Engineer: The target is MepB protein from Sphingobacterium, possibly a single domain of it: MAHRKYERESQEYDAQNFDLDHLKIKYRKAKITPKKIGQFVTLWYRDAAGITTPYAGSNPIDFYIIATRKDNDVGLFIFPRSILLKHGILRGECKAGKRGFRVYPNWDIAENKQAKETQLWQKLYFIEILAGEEVDLKKAKQLLTL

The starting binder is a 77-residue minibinder: MERAVGMLLIFAFQELAGQATGSLADLERIEAVYRAFLAYERDYPAALRSLSPELRREYADSARAAREYVERERRRR

Predicted complex (target, then binder):
Amino acid sequence: MAHRKYERESQEYDAQNFDLDHLKIKYRKAKITPKKIGQFVTLWYRDAAGITTPYAGSNPIDFYIIATRKDNDVGLFIFPRSILLKHGILRGECKAGKRGFRVYPNWDIAENKQAKETQLWQKLYFIEILAGEEVDLKKAKQLLTL
Amino acid sequence: MERAVGMLLIFAFQELAGQATGSLADLERIEAVYRAFLAYERDYPAALRSLSPELRREYADSARAAREYVERERRRR
Repeated sequence: MAHRKYERESQEYDAQNFDLDHLKIKYRKAKITPKKIGQFVTLWYRDAAGITTPYAGSNPIDFYIIATRKDNDVGLFIFPRSILLKHGILRGECKAGKRGFRVYPNWDIAENKQAKETQLWQKLYFIEILAGEEVDLKKAKQLLTL
Repeated sequence: MERAVGMLLIFAFQELAGQATGSLADLERIEAVYRAFLAYERDYPAALRSLSPELRREYADSARAAREYVERERRRR
């Protein structure tokens, strides 16, 4: 059954975990940081030694949902585990993973080549909530399909 | 996965409502999410019924709050 639980050490990003029968979903709010385009997301846990550690691709988390907001613009990224592993955000056999990463909602204007390339692949996983338009439930359903 | 879409709508409403200031932009985006609640109920009623009692309650509360927000703010304009 679906349950909401707040993570003890990630409350500043409104971190939540959800368990819908077949899907494990981790939820985060991104934050705007000074002087940088895009928004920052922390994605780590503290291991037994107290060290902040990236999540592993082998962790049983199917989707990572990242909420973004800037002024009146709002949207949600729905990232499957596989794409975050592919891009080195989750730790894997040959990838160290990252304790945080930057997301680029449609409204942010990425300026350098790396940020533009990141925004391009991230856009595929983004649901924007636009005034006067219906939320794209078909895309949301497609993204949440394993 | 259709149940997960229902949960996504709850997330979307929470993000909008949690920082709403009564602006026209807030109204229009909360209205978009309210319309999405209606579309979800129309198109995925079995998924809605299959949510846990807790999540169904949260869904119903969010949908009602979205409707009330839209009705109130449209009346004031």

How does it sit?

Analyst: Every structure and binding effect here is computed, not measured. The binder's first helix lays Met7, Leu8, Phe11 and Leu16 against a largely hydrophobic face of the target's strands, while Val5 and Leu9 meet a target helix. Its second helix reaches the target's Arg69, Asn72, Ile129 and Val135, and its fourth meets the target's N-terminus.

Engineer: Classify the effect of the binder mutation Glu58Asp on binding: increased, decreased or unchanged?

Analyst: Essentially unchanged in the prediction. Glu58, in the fourth helix, forms a salt bridge with the target's Arg4. Aspartate keeps the charge but is shorter and only grazes that arginine. New backbone hydrogen bonds to the target's Asp21 may compensate. The starting sequence remains the working design.

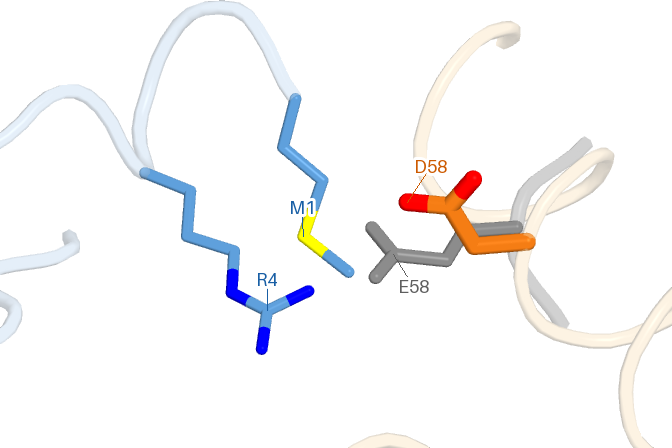
Glu58Asp beside target Met1 and Arg4, with the old side chain gray, the new one orange and target residues blue. Each close-up shows one of several predicted models, with close polar atoms joined by dashes; the text goes by what most predictions agree on, which may be fewer bonds.

Engineer: What happens to binding if we go with Gln19Glu?

Analyst: Nothing really; predicted binding is about the same. Gln19, in the first helix, packs against the target's Arg69 and hydrogen bonds to it. Glutamate keeps only the packing, with no salt bridge despite its complementary charge. The hydrogen bond seems dispensable, and the mutation isn't kept.

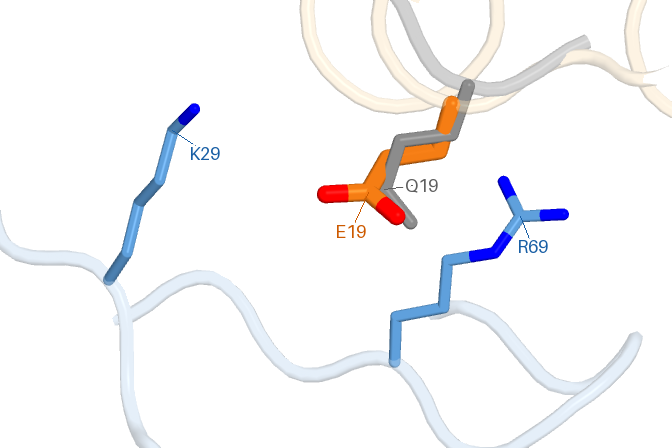
Gln19Glu with target Lys29 and Arg69.

Engineer: What is the binding consequence of Leu8Ile with Ser52Thr?

Analyst: Negligible, as modelled. Leu8 rests on the target's Ile65, Leu76 and Ile78; isoleucine, equally hydrophobic, holds all but Leu76. In a binder loop, Thr52 gives up serine's contacts with the target's Met1 and Ala2. These losses appear tolerable together, but the working design stays put.

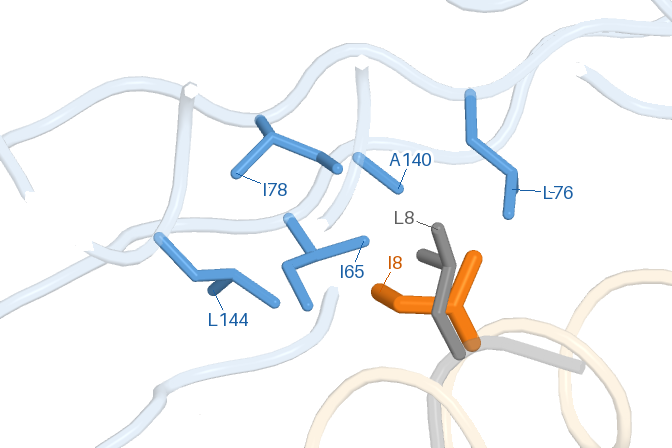
Leu8Ile among target Ile65, Leu76 and Ile78.

Engineer: Might the Leu16Trp, Asp26Tyr design bind more poorly?

Analyst: Yes, poorer binding is expected. In the first helix, tryptophan covers the same target residues as leucine, Val74 and Ile129. In the second, tyrosine forfeits Asp26's salt bridge with the target's Arg69 and just brushes Asn72. Either the lost charge pair or the extra bulk could be responsible, and both mutations are dropped.

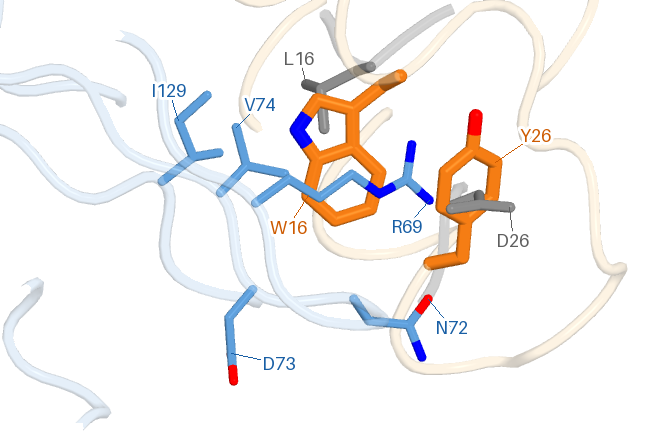
Leu16Trp and Asp26Tyr near target Arg69, Asn72, Val74 and Ile129.

Engineer: How would you classify the effect of Phe11His with Ala12Lys?

Analyst: Predicted binding is greatly decreased, with no reliable placement of the binder. Phe11 had packed against the target's Phe18, Tyr27 and Ile65, while Ala12 lay at the edge of Leu76 and Ile129. A more polar ring and a long charged chain probably suit this oily surface badly, though their effects can't be separated.

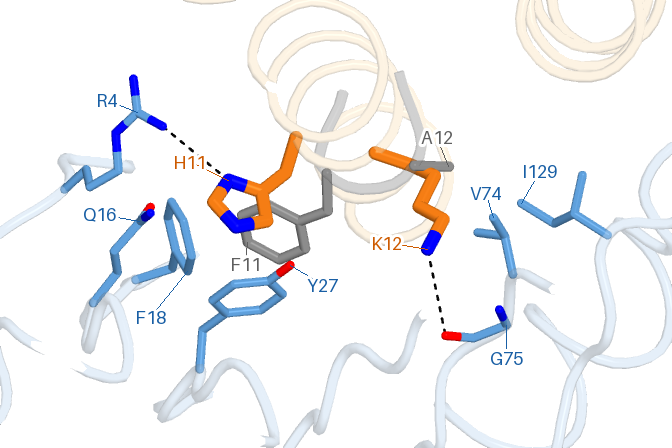
Phe11His and Ala12Lys with target Phe18, Tyr27, Val74 and Ile129.

Engineer: What happens with Leu9Tyr and Val33Ala?

Analyst: Binding gets much weaker in the model. Tyr9 keeps leucine's contact with the target's Leu137 and adds Val135, but Ala33, in the second helix, loses valine's hold on Ile129. The binder shifts, and its Glu2 and Ala4 stop packing against the target's Lys141 and Leu144. Adding bulk in one place while removing it in another may unsettle the fit.

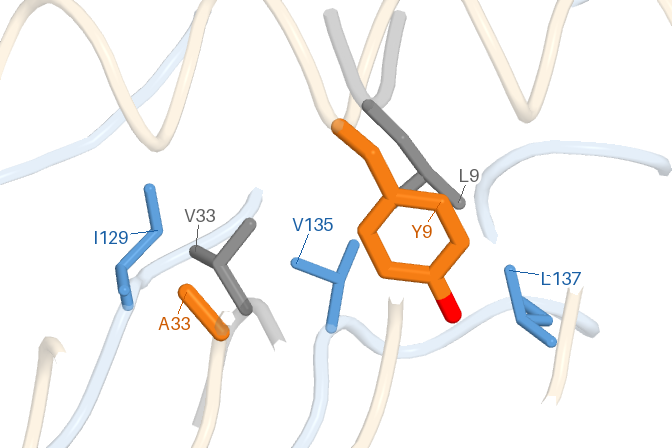
Leu9Tyr and Val33Ala against target Ile129, Val135 and Leu137.

Engineer: Give me a verdict on Met1Ser with Ala25Ser.

Analyst: Improvement, by prediction. The binder's Met1 only skimmed the target's Lys141, Leu144 and Thr145, whereas Ser1 makes a backbone-to-backbone hydrogen bond with Leu144. Ser25, in the second helix, packs against the target's Asn72 as alanine did. A small first residue may let the backbones approach, but either mutation could contribute. This becomes the working design.

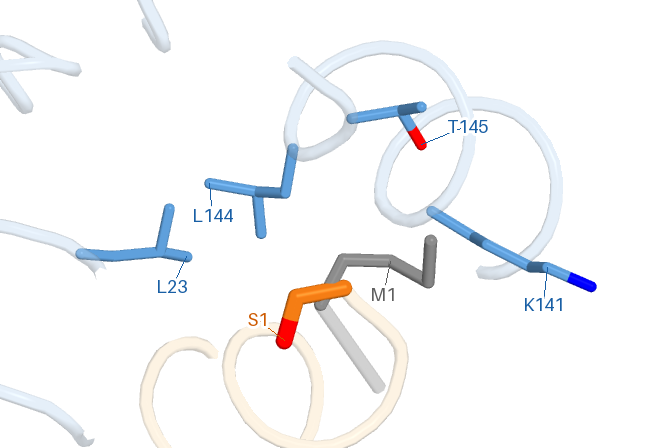
Met1Ser near target Lys141, Leu144 and Thr145.

Engineer: Would you expect Ser1Val to bind more poorly?

Analyst: Yes, much poorer binding is expected. Valine packs against the target's Lys141, Leu144 and Thr145 and makes a backbone hydrogen bond to Asp21, but the backbone bond with Leu144 disappears. The binder's Val5 also leaves the target's Ala140. Added packing apparently can't replace the geometry serine allows, so Ser1 stays.

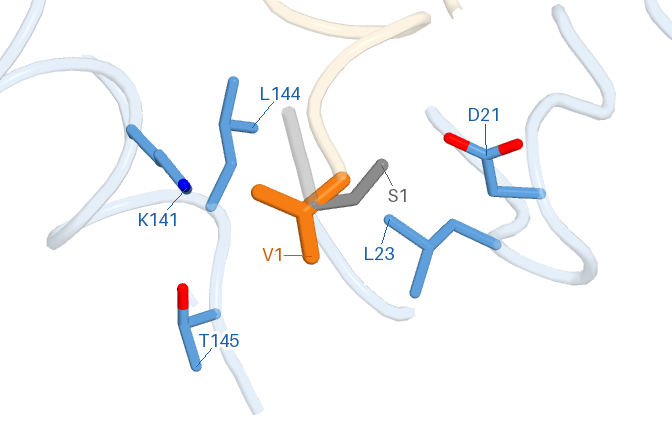
Ser1Val with target Asp21, Lys141, Leu144 and Thr145.

Engineer: Increased, decreased or unchanged for Ala4Phe with Glu58Arg?

Analyst: Sharply decreased, according to the prediction. Ala4 tucks against the target's Leu144; phenylalanine reaches Leu20 as well, but may crowd the first helix. Arg58 abandons the salt bridge with the target's Arg4, now a like charge, and makes only a glancing contact with Phe18. Either could do the damage.

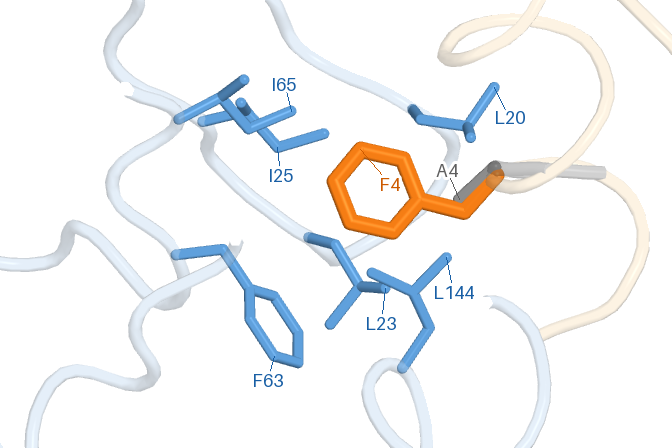
Ala4Phe among target Leu20, Leu23, Ile65 and Leu144.

Engineer: What if we go with Ser1Tyr and Leu8Ala?

Analyst: Modelled binding gets far weaker. Tyrosine trades the backbone bond with the target's Leu144 for packing on Leu23, Leu144 and Thr145, much as valine did. Alanine loses Leu8's reach to the target's Ile65 and Ile78 and scarcely meets Leu76, probably leaving a hydrophobic hollow unfilled. Both are plausible costs.

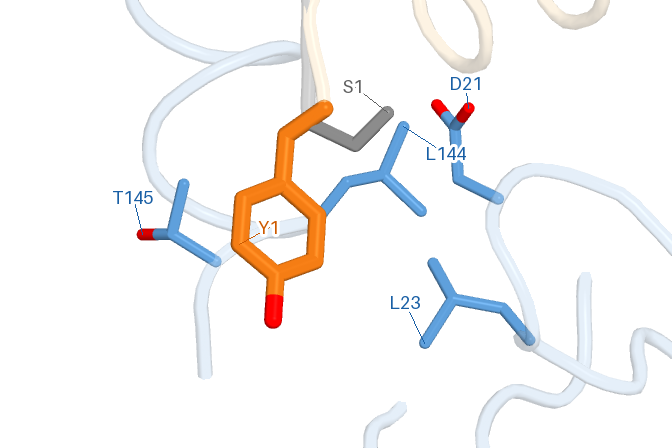
Ser1Tyr near target Leu23, Leu144 and Thr145.

Engineer: How would you sum up Ala36Ile?

Analyst: Decline, and a large one, as computed. Ala36, in the second helix, sits against the target's Val135. Isoleucine adds Ile129, but the first helix's contacts rearrange: Met7 loses the target's Phe18 and Ile25, and Leu8 loses Ile65. The larger, branched side chain probably acts as a wedge where alanine already fits.

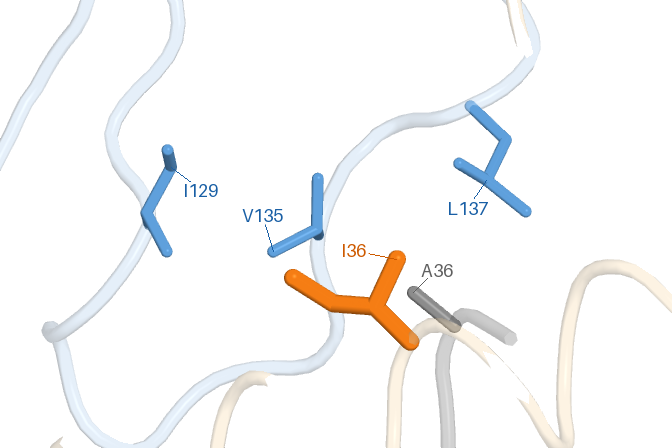
Ala36Ile beside target Ile129, Val135 and Leu137.

Engineer: Might Leu8Lys with Ser23Ala weaken binding?

Analyst: Yes, it is predicted to be far weaker, and no dependable bound arrangement emerges. Ser23, in a loop, had little contact with the target's Asn72, while Leu8 lay against Ile65, Leu76 and Ile78. Burying a charge among those side chains is the likelier problem, though this pair doesn't isolate it.

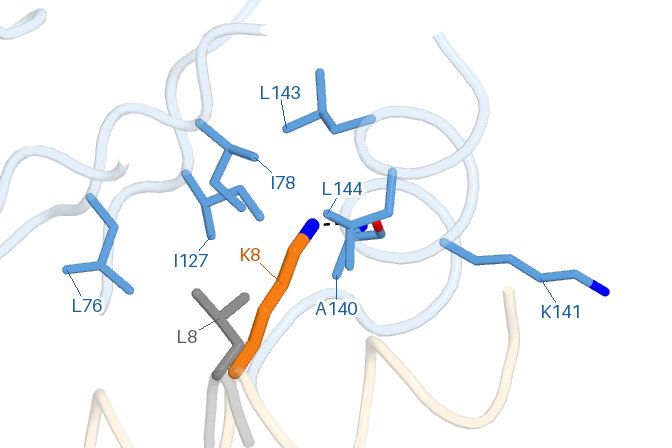
Leu8Lys with target Leu76, Ile78, Ala140 and Leu144.

Engineer: How do you classify Met7Val with Glu28Lys?

Analyst: Predicted binding is decreased. The shorter valine keeps methionine's packing on the target's Phe18 and Leu20 but misses Ile25. In the second helix, Lys28 meets the target's Ala131 as glutamate did, with the opposite charge. Reduced reach, valine's poor helix preference or the charge reversal might account for it.

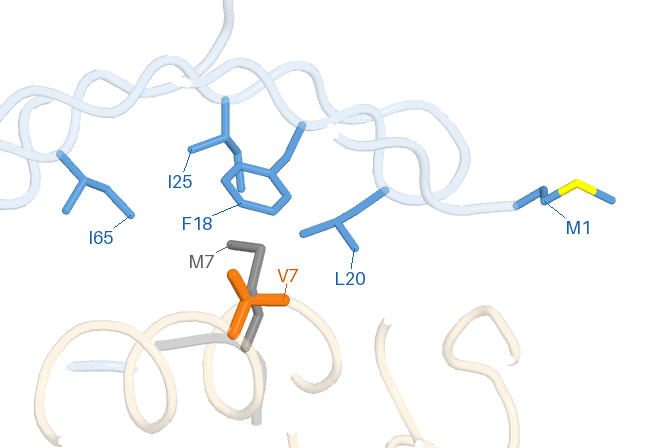
Met7Val near target Phe18, Leu20 and Ile25.

Engineer: What happens to binding with Glu54Tyr?

Analyst: It gets weaker in the prediction. Glu54, in the fourth helix, hardly meets the target's Ala2, and tyrosine finds no lasting partner. Elsewhere, the binder's Glu58 loses its salt bridge with the target's Arg4, and Phe11 leaves Ile65. The cost seems indirect, since the local contacts don't explain it.

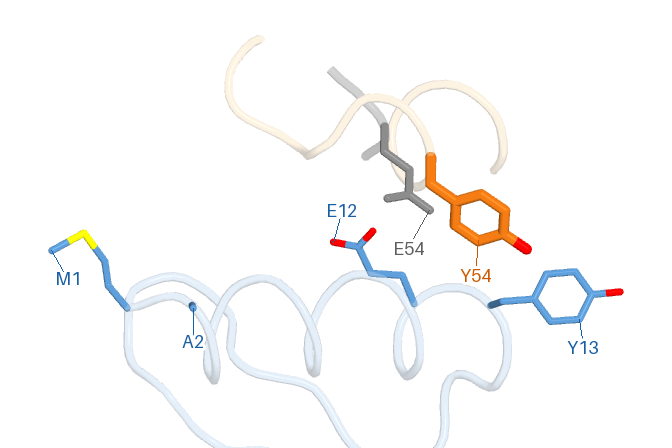
Glu54Tyr with target Met1, Ala2, Glu12 and Tyr13.

Engineer: A verdict on Met7Gln?

Analyst: Improvement, as modelled. Glutamine gives up methionine's packing on the target's Phe18 and Ile25, keeps Leu20 and hydrogen bonds to the backbone of Asp21. The binder's Ser1 also bonds to Asp21, and Ala4 and Leu8 gain the target's Leu20, although Leu8 leaves Ile65, Leu76 and Ile78. A long side chain with a polar tip seems to suit this border between hydrophobic surface and loop. Gln7 joins the working design.

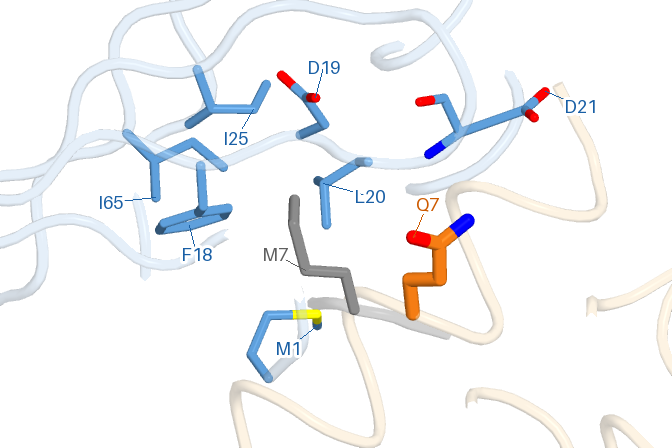
Met7Gln beside target Phe18, Leu20, Asp21 and Ile25.

Engineer: Might Leu8Ile with Tyr40Asn bind more poorly than that?

Analyst: Yes, far poorer binding is expected, and the binder has no convincing placement. Leu8 had been resting on the target's Leu20 and Leu144, with Tyr40, in the second helix, lightly touching Leu137. Isoleucine was tolerated earlier, which casts suspicion on losing the aromatic ring. But position 8 now has different neighbours, so either mutation may matter.

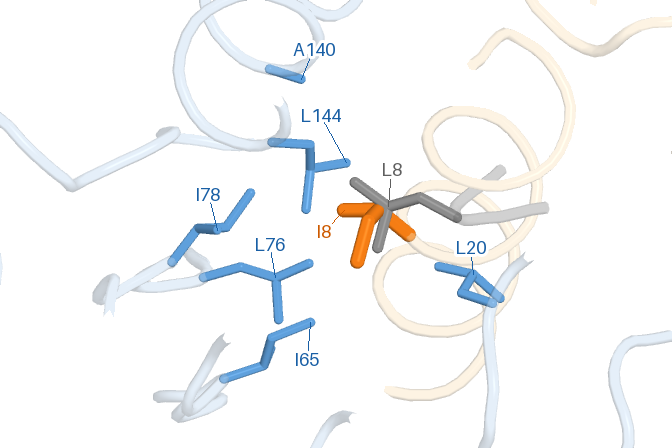
Leu8Ile among target Leu20, Ile65, Leu76 and Leu144.

Engineer: Which way does binding go with Ala4Gly and Leu9Tyr?

Analyst: Strongly decreased, in the prediction, again without a trustworthy complex. Glycine removes the methyl group that met the target's Leu20 and Leu144, and tends to loosen helices. Tyrosine adds bulk where Leu9 met the target's Leu137. Both designs carrying Tyr9 fare badly, but each has another mutation.

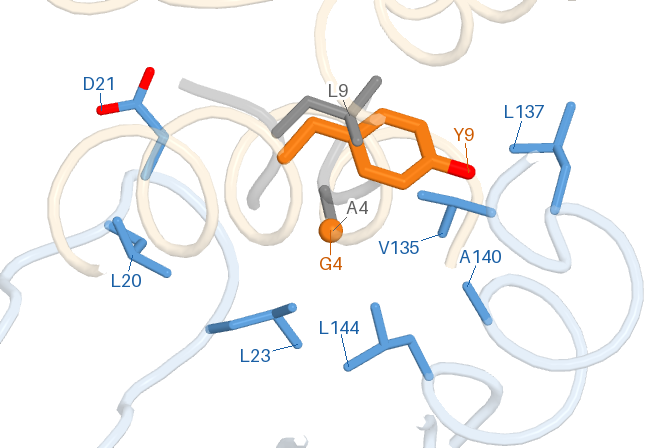
Ala4Gly and Leu9Tyr with target Leu20, Val135, Leu137 and Leu144.

Engineer: What happens if we go with Ala12Val and Arg29Ile?

Analyst: Predicted binding improves. Ala12 had no consistent contact, and valine just reaches the target's Leu76 and Ile129. Arg29, in the second helix, hydrogen bonded to the backbone of the target's Asn72 and Ile129 and packed on Val74 and Ile129; isoleucine simply packs on Asn72 and Val74. The binder's Leu8 regains the target's Leu76, and Ser25 bonds to Arg69. Compact hydrophobic side chains may seat the helices better, though neither mutation can take sole credit. Both are kept.

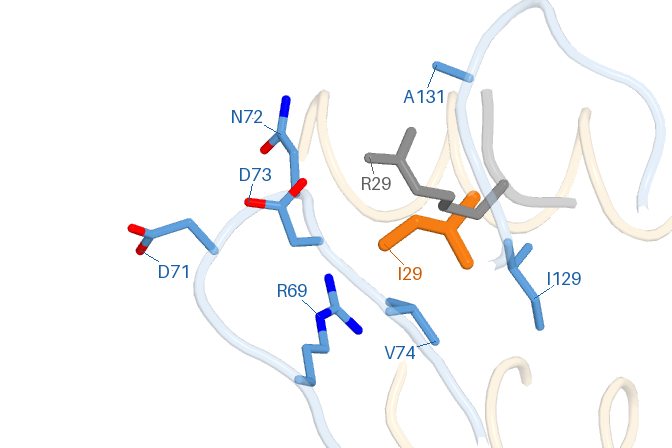
Arg29Ile near target Arg69, Asn72, Val74 and Ile129.

Engineer: Which design is best overall?

Analyst: That one, carrying Met1Ser, Met7Gln, Ala12Val, Ala25Ser and Arg29Ile. It is predicted to bind far better than the start, with a confidently modelled interface.

Its sequence is: SERAVGQLLIFVFQELAGQATGSLSDLEIIEAVYRAFLAYERDYPAALRSLSPELRREYADSARAAREYVERERRRR

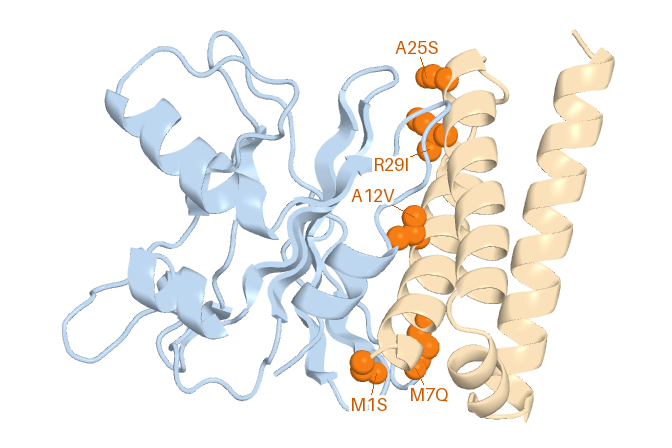
The whole final complex, with the target pale blue, the binder pale orange and side chains that differ from the start as orange spheres.

Engineer: So what does this target want from a binder?

Analyst: The predictions favor a hydrophobic centre with closely matched side chains. On the first helix, that means Leu8 against the target's Leu20 and Leu76, aromatic Phe11 against Phe18 and Tyr27, and Leu9 against Leu137. On the second, Ile29, Val33 and Tyr40 cover the target's Val74, Ile129 and Leu137. Alanine suits binder positions 4 and 36, and valine at 12 works alongside Ile29.

Around the edge they favor polar partners: Ser1 bonding to the target's Leu144 backbone and Asp21, Gln7 to the Asp21 backbone, and Ser25 and Asp26 to Arg69.

They disfavor valine or tyrosine at position 1, extra bulk at 36 and tyrosine at 54. Less certainly, because those mutations came in pairs, avoid lysine at 8 or 12, large rings at 4, 9 or 16, and shrinking the central hydrophobic residues. Several designs gain packing yet lose predicted binding, so a larger side chain is worth having only if the rest of the interface stays seated.